# Editing a minibinder against a bacterial YdhG-like protein

A phenylalanine on one of the target's loops, just after a glycine and a pair of lysines, was the most distinctive residue of this site. The target was a bacterial YdhG-like domain-containing protein, and the binder was a 63-residue helical design.

Target sequence: MRTIETYGQFHEILIDATPPVQDLAFELRTLIQEVYPDVVEVPWPRQRITGFGIGPKKMSEHFCYIAVHRHHINLGFNHGGCLDDPTGLLGGEGKKFRHIKLATPDDIDHGALRQLLEIALYERRAALS

Starting binder: NMTKKEKAFKRMLKIAEKVFKKKGVEATKEEIEEMANNYLVFSEEFSDEDLEELLLIAVAGLQ

Here is the predicted structure of the unmutated complex.
Amino acid sequence: MRTIETYGQFHEILIDATPPVQDLAFELRTLIQEVYPDVVEVPWPRQRITGFGIGPKKMSEHFCYIAVHRHHINLGFNHGGCLDDPTGLLGGEGKKFRHIKLATPDDIDHGALRQLLEIALYERRAALS
Amino acid sequence: NMTKKEKAFKRMLKIAEKVFKKKGVEATKEEIEEMANNYLVFSEEFSDEDLEELLLIAVAGLQ
Repeated sequence: MRTIETYGQFHEILIDATPPVQDLAFELRTLIQEVYPDVVEVPWPRQRITGFGIGPKKMSEHFCYIAVHRHHINLGFNHGGCLDDPTGLLGGEGKKFRHIKLATPDDIDHGALRQLLEIALYERRAALS
Repeated sequence: NMTKKEKAFKRMLKIAEKVFKKKGVEATKEEIEEMANNYLVFSEEFSDEDLEELLLIAVAGLQ
């Protein structure tokens, strides 16, 4: 994983989050890195977001992001509107953006989340080719 | 003449105003400006439609 720290470091997005939410953020970040070891991460501490992509471009190259709130995380998908969602995890009503709201580690179904992250990654690879 | 940053802020401000109104969330002028400023970093790479969707999610998180 390559992290571009132009705006700051990953751990800085957690500053106002409860300890369970902090643990959840690290767990999701690890899962994303397991899905795509060469992923490019761009943290935005002021916005409490870290984005993940094939490259550094915030929309065209990113396939997911972690948005951190005090008591929950949104695992977001920039291009989620066109993704297959075989287990029905995605929420949101936009044309492109979808997300999953996660509050505790028990909300993580690693197999289902890994599958969805792979679908999102391959969608972006196809779109950029 | 406005700078590139001032133009981006005014664009973001218009989108933020639209989003707060669409959600029916009461906000002061200062709160709307804070939202616009917080998301300014995304303005260059995102279309107006993409920014609106991102901000709708952000405002929904304020509850």

That phenylalanine, target F97, met the binder's third helix and the loop preceding it. The binder's second helix lay along target Y7, W44, R46, Q47, K57 and K58. Structures and outcomes alike were computed, not measured, so every effect on binding reflects how a structure prediction model judged the interface. Each mutant was compared with the parent sequence, the best design up to that point.

## 1. N38E, F42S and D50R

With N38E, F42S and D50R, the binder was predicted to bind far less avidly. The mutant could not be placed reliably. In the parent, N38 hydrogen-bonded to target R46 and Q47, F42 lay against target W44, Q47 and K58, and D50 paired with target K96. Losing the ring or facing a lysine with arginine could each have been costly.

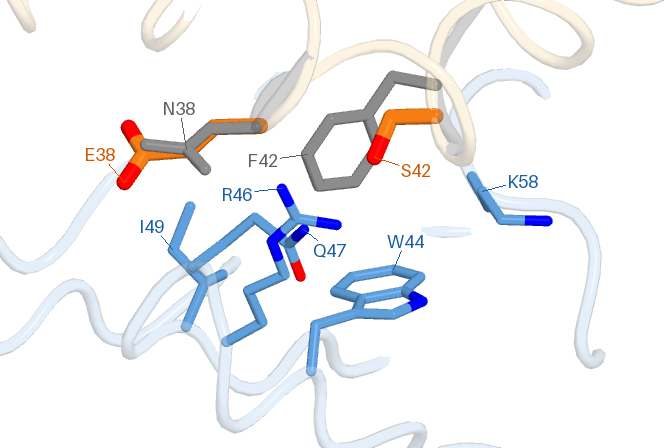
N38E and F42S overlaid on the parent's pose near target W44, R46 and Q47, with old side chains gray, new ones orange and target residues blue. Throughout, dashed lines are the polar contacts of just the one model drawn; the discussion ignores those that don't recur across predictions.

## 2. L54F

The L54F mutant was predicted to gain a great deal of affinity. In the third helix, leucine had reached only target F97, whereas phenylalanine also met I49 and Y65 on the target's strands. The larger ring probably filled this hydrophobic patch better. Binder D50 also picked up target M59, while binder I57 lost touch with F97. This mutant became the parent sequence.

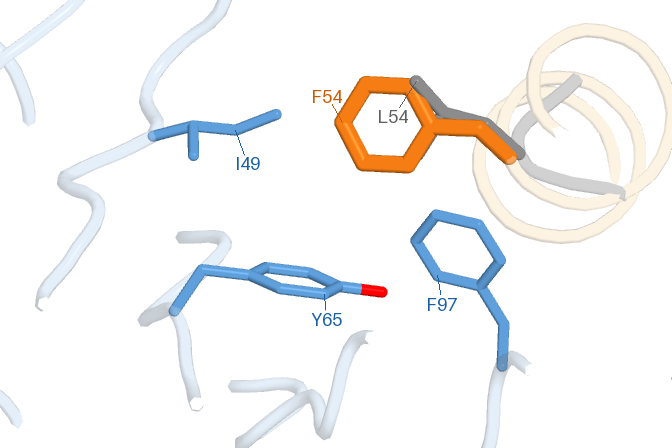
L54F with target I49, Y65 and F97.

## 3. E49G

Between the parent sequence and the E49G mutant, the prediction favored neither. Binder E49, in the third helix, now only grazed target K95, and glycine made no lasting contact, so there was apparently little to lose. The parent was retained.

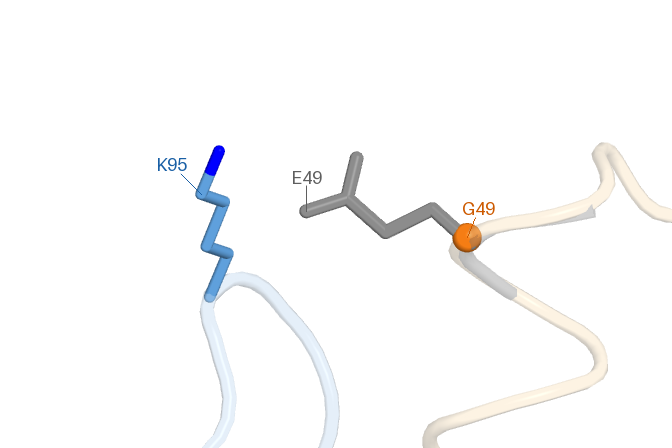
E49G with target K95.

## 4. F46M and E53D

For F46M with E53D, predicted binding fell steeply. Methionine in the binder's loop still touched target M59 and F97 but lost K58. Aspartate at 53 kept hydrogen bonds to the backbone of target K95 and K96 but lost the one to F97, perhaps for lack of reach. Binder E49 settled against target K95. Either edit could have caused the decline.

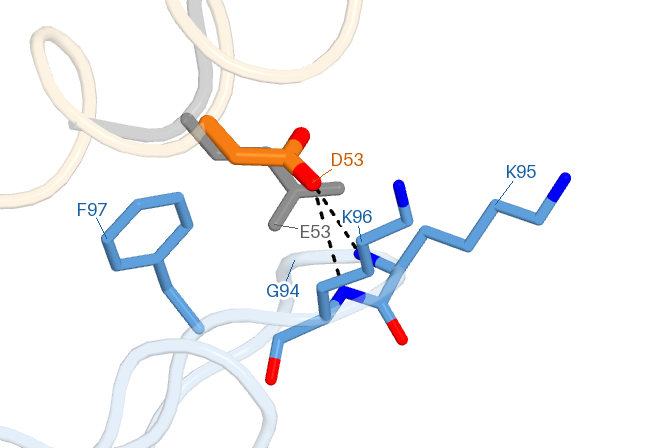
E53D with target G94, K95, K96 and F97.

## 5. F42R and F54Y

There was reason to expect that F42R with F54Y made binding much weaker. No trustworthy arrangement of the complex emerged. Arginine would bring positive charge near target K58, and tyrosine would add a hydroxyl to the hydrophobic patch around target I49 and F97. Both were plausible liabilities, but they were not tested separately.

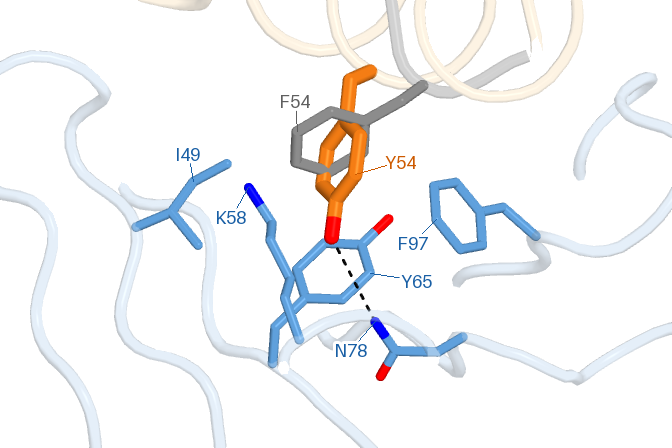
F54Y with target I49, Y65 and F97.

## 6. E45Q and E53N

With E45Q and E53N, the modelled binder held the target far less avidly. Its position was too uncertain to read new contacts. In the parent, E45 formed a salt bridge and a backbone hydrogen bond with target K58, while E53 engaged the backbone of target K95 through F97. Neutral amides probably made poor substitutes in these lysine-rich loops.

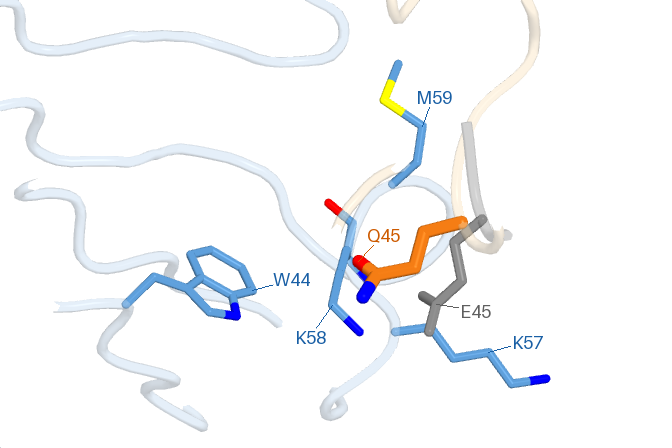
E45Q superposed on the parent's pose, with target K57, K58 and M59.

## 7. I57F and G61T

The mutant carrying I57F and G61T was predicted to lose much of its affinity. Phenylalanine contacted target H99 as isoleucine had. Threonine, like glycine, brushed target H69, but no longer H72, and binder D50 shifted its packing from target M59 to K96. Crowding along the third helix was possible, though these small changes did not explain so large a loss.

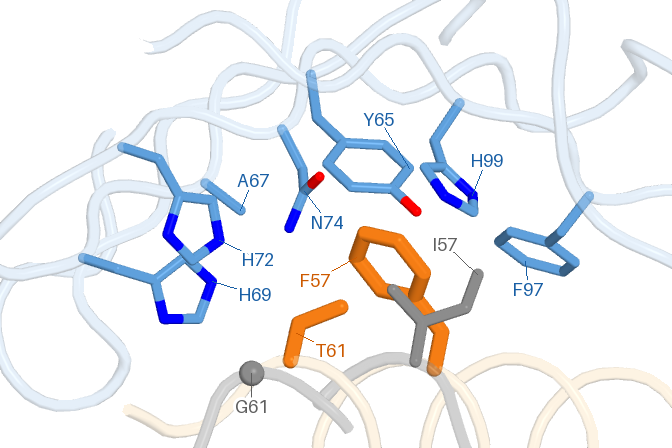
I57F and G61T with target H69, H72, F97 and H99.

## 8. E45L

Of the parent sequence and the E45L mutant, the parent was by far the better predicted binder. The mutant found no dependable placement. Leucine could in principle pack along target K57 and K58, but it could supply neither glutamate's salt bridge nor its side-chain hydrogen bond. This lone edit suggested that those polar interactions anchored the second helix.

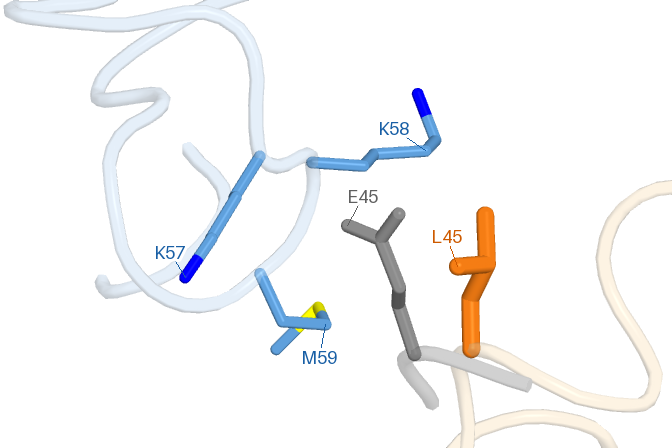
E45L with target K57, K58 and M59.

## 9. K23L, Y39F and V41I

For K23L, Y39F and V41I together, computed binding went up. Position 23, in the first helix, made no stable target contact before or after. In the second helix, F39 kept target Q47 and I41 kept target Y7 and W44, while binder E49 packed against target K95. A snugger hydrophobic fit was conceivable, but the largely unchanged contacts singled out no cause. All three edits were carried forward.

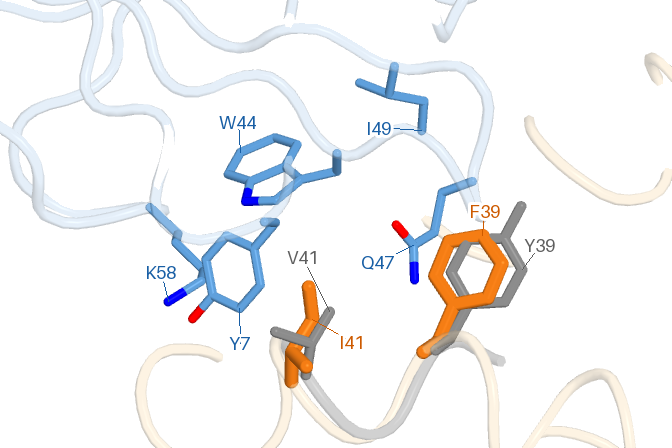
V41I and Y39F with target Y7, W44 and Q47.

## 10. E53H and L62Q

E53H with L62Q was expected to make binding far weaker. Histidine touched only target G94, losing all of glutamate's hydrogen bonds to the K95–F97 backbone. Glutamine at 62 skimmed target H69 as leucine had. Binder D50 traded packing on target M59 for K96, and binder G61 lost its backbone bond to H69. E53H looked the likelier cause, although it was not isolated.

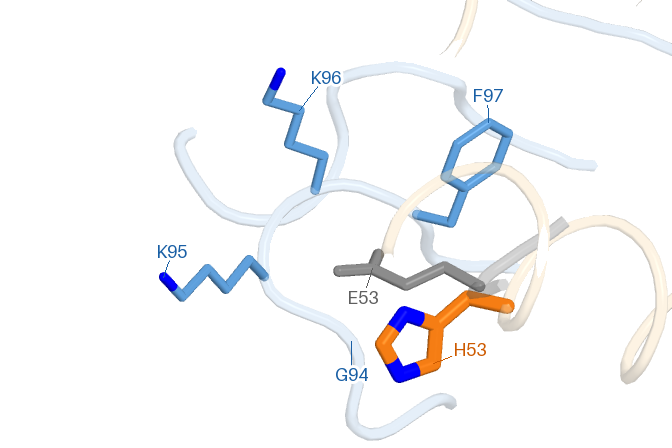
E53H with target G94, K95, K96 and F97.

## 11. F39L and D50T

With F39L and D50T, the binder was expected to bind much less tightly. The prediction gave no credible binding mode. F39 had rested on target Q47, and D50 had touched target M59 and paired with K96. Threonine could not keep that salt bridge, though the loss of the ring at 39 may also have mattered.

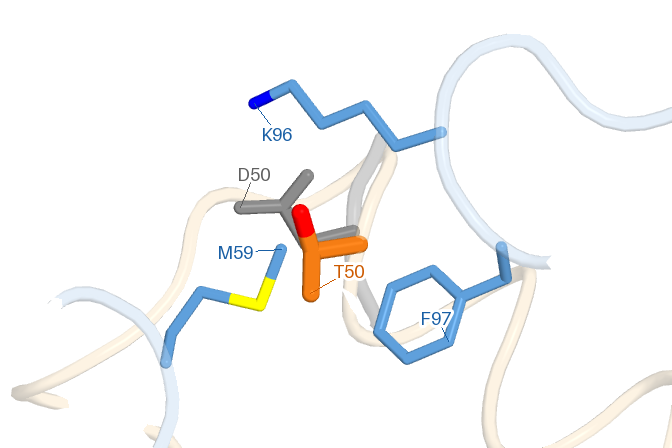
D50T laid onto the parent's pose, with target M59, K96 and F97.

## 12. F39I, F42Y and E49N

The F39I, F42Y and E49N mutant suffered a large predicted loss of affinity. Its placement was unreliable, and the parent's contacts offered only clues. Isoleucine removed a flat ring from target Q47, tyrosine added a hydroxyl near target W44 and K58, and asparagine removed a charge beside target K95. The earlier tolerance of E49G pointed tentatively toward the other two edits.

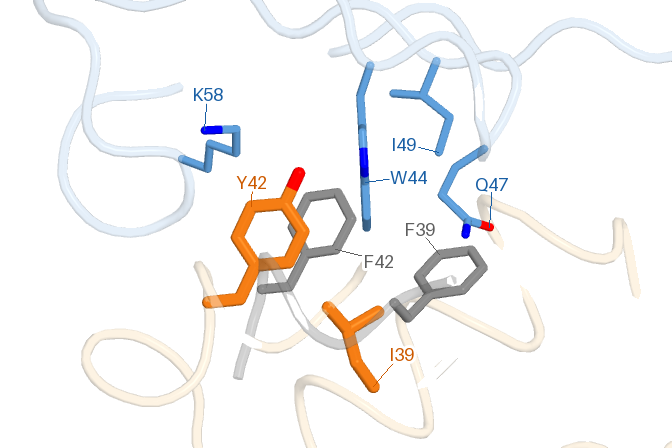
F42Y and F39I with target W44, Q47, I49 and K58.

## 13. E53I

Of the parent sequence and the E53I mutant, the prediction strongly preferred the parent. The mutant could not be docked with any certainty. Isoleucine had no way to accept hydrogen bonds from the backbone of target K95, K96 and F97. Together with the aspartate, asparagine and histidine mutants, this suggested that the loop needed both glutamate's carboxylate and its length.

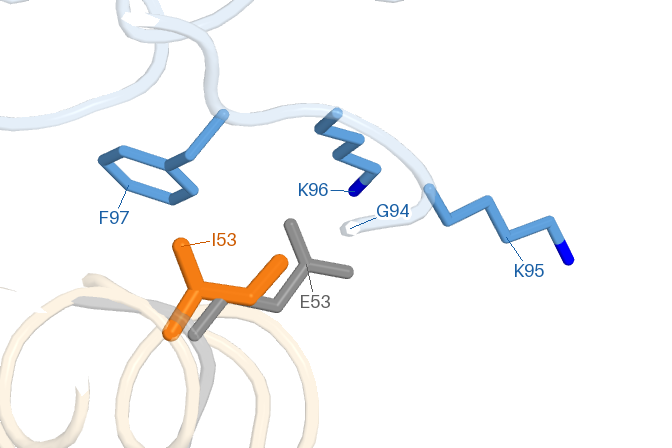
E53I overlaid on the parent's pose, with target G94, K95, K96 and F97.

## 14. N38L and L62M

For N38L with L62M, predicted binding rose. In this parent, N38 made only a backbone hydrogen bond to target Q47. Leucine kept it and added packing against target R46 and Q47, presumably along their aliphatic stems. Methionine at 62 remained at the fringe of target H69. The contacts pointed to N38L without isolating it, and both edits entered the parent sequence.

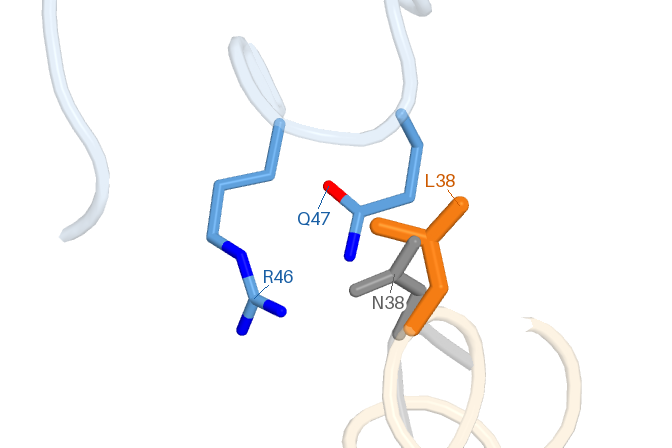
N38L with target R46 and Q47.

## 15. E45Y and I57H

There was reason to expect much weaker binding from E45Y with I57H. The model settled on no convincing complex. Tyrosine removed the charge that paired with target K58, and histidine replaced an aliphatic contact with target H99. Given E45L, the loss of glutamate may have been enough, leaving the effect of I57H unknown.

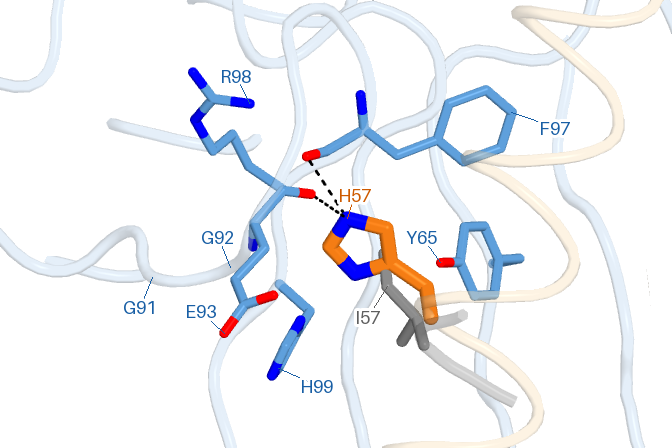
I57H with target Y65, F97 and H99.

## 16. N37D and A58I

With N37D and A58I, the binder was predicted to bind about as before. Aspartate in the second helix turned a glancing contact with target R46 into a salt bridge. At 58, in the third helix, alanine had grazed target H69, whereas isoleucine packed against target I49. Binder F39 also reached target I49, and binder I41 reached target K58. The added contacts did not explain the unchanged outcome, and neither edit was kept.

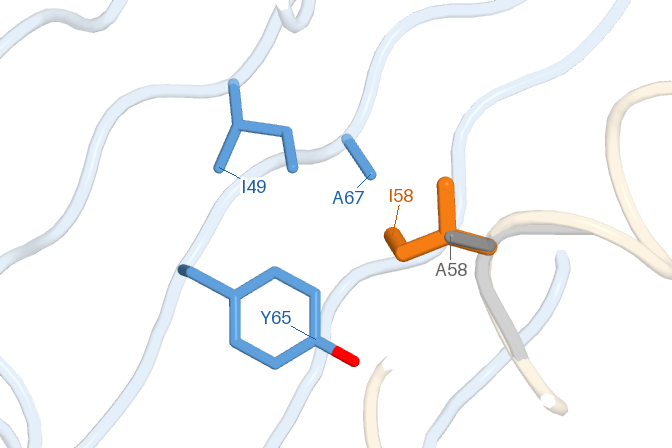
A58I with target I49, Y65 and A67.

## What the target favored

The best design was mutant 14, carrying K23L, N38L, Y39F, V41I, L54F and L62M. Its interface was modelled with confidence, and it was predicted to bind far better than the starting design.

Final binder: NMTKKEKAFKRMLKIAEKVFKKLGVEATKEEIEEMANLFLIFSEEFSDEDLEEFLLIAVAGMQ

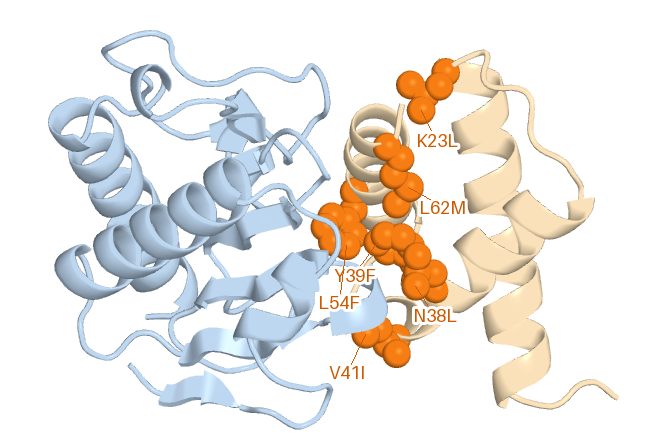
The final complex, with the target pale blue, the binder pale orange and side chains that differ from the start as orange spheres.

The predictions favored hydrophobic packing combined with well-placed acidic side chains. The clearest preferences, each supported by a single edit, were phenylalanine at binder 54 against target I49, Y65 and F97, glutamate at 45 against target K58, and glutamate at 53 against the target's K95–F97 backbone.

Evidence elsewhere came from combined edits. It favored L38, F39, I41 and F42 along the target's Y7, W44, R46 and Q47 surface, F46 against target M59 and F97, aspartate at 50 beside target K96, and isoleucine at 57 against target H99. Binder position 49 tolerated glycine.

The predictions argued against neutralizing binder E45 or E53. Less certainly, they also disfavored shortening E53, removing the charge at 50, replacing the interface phenylalanines even with tyrosine, and enlarging positions 57 and 61 together.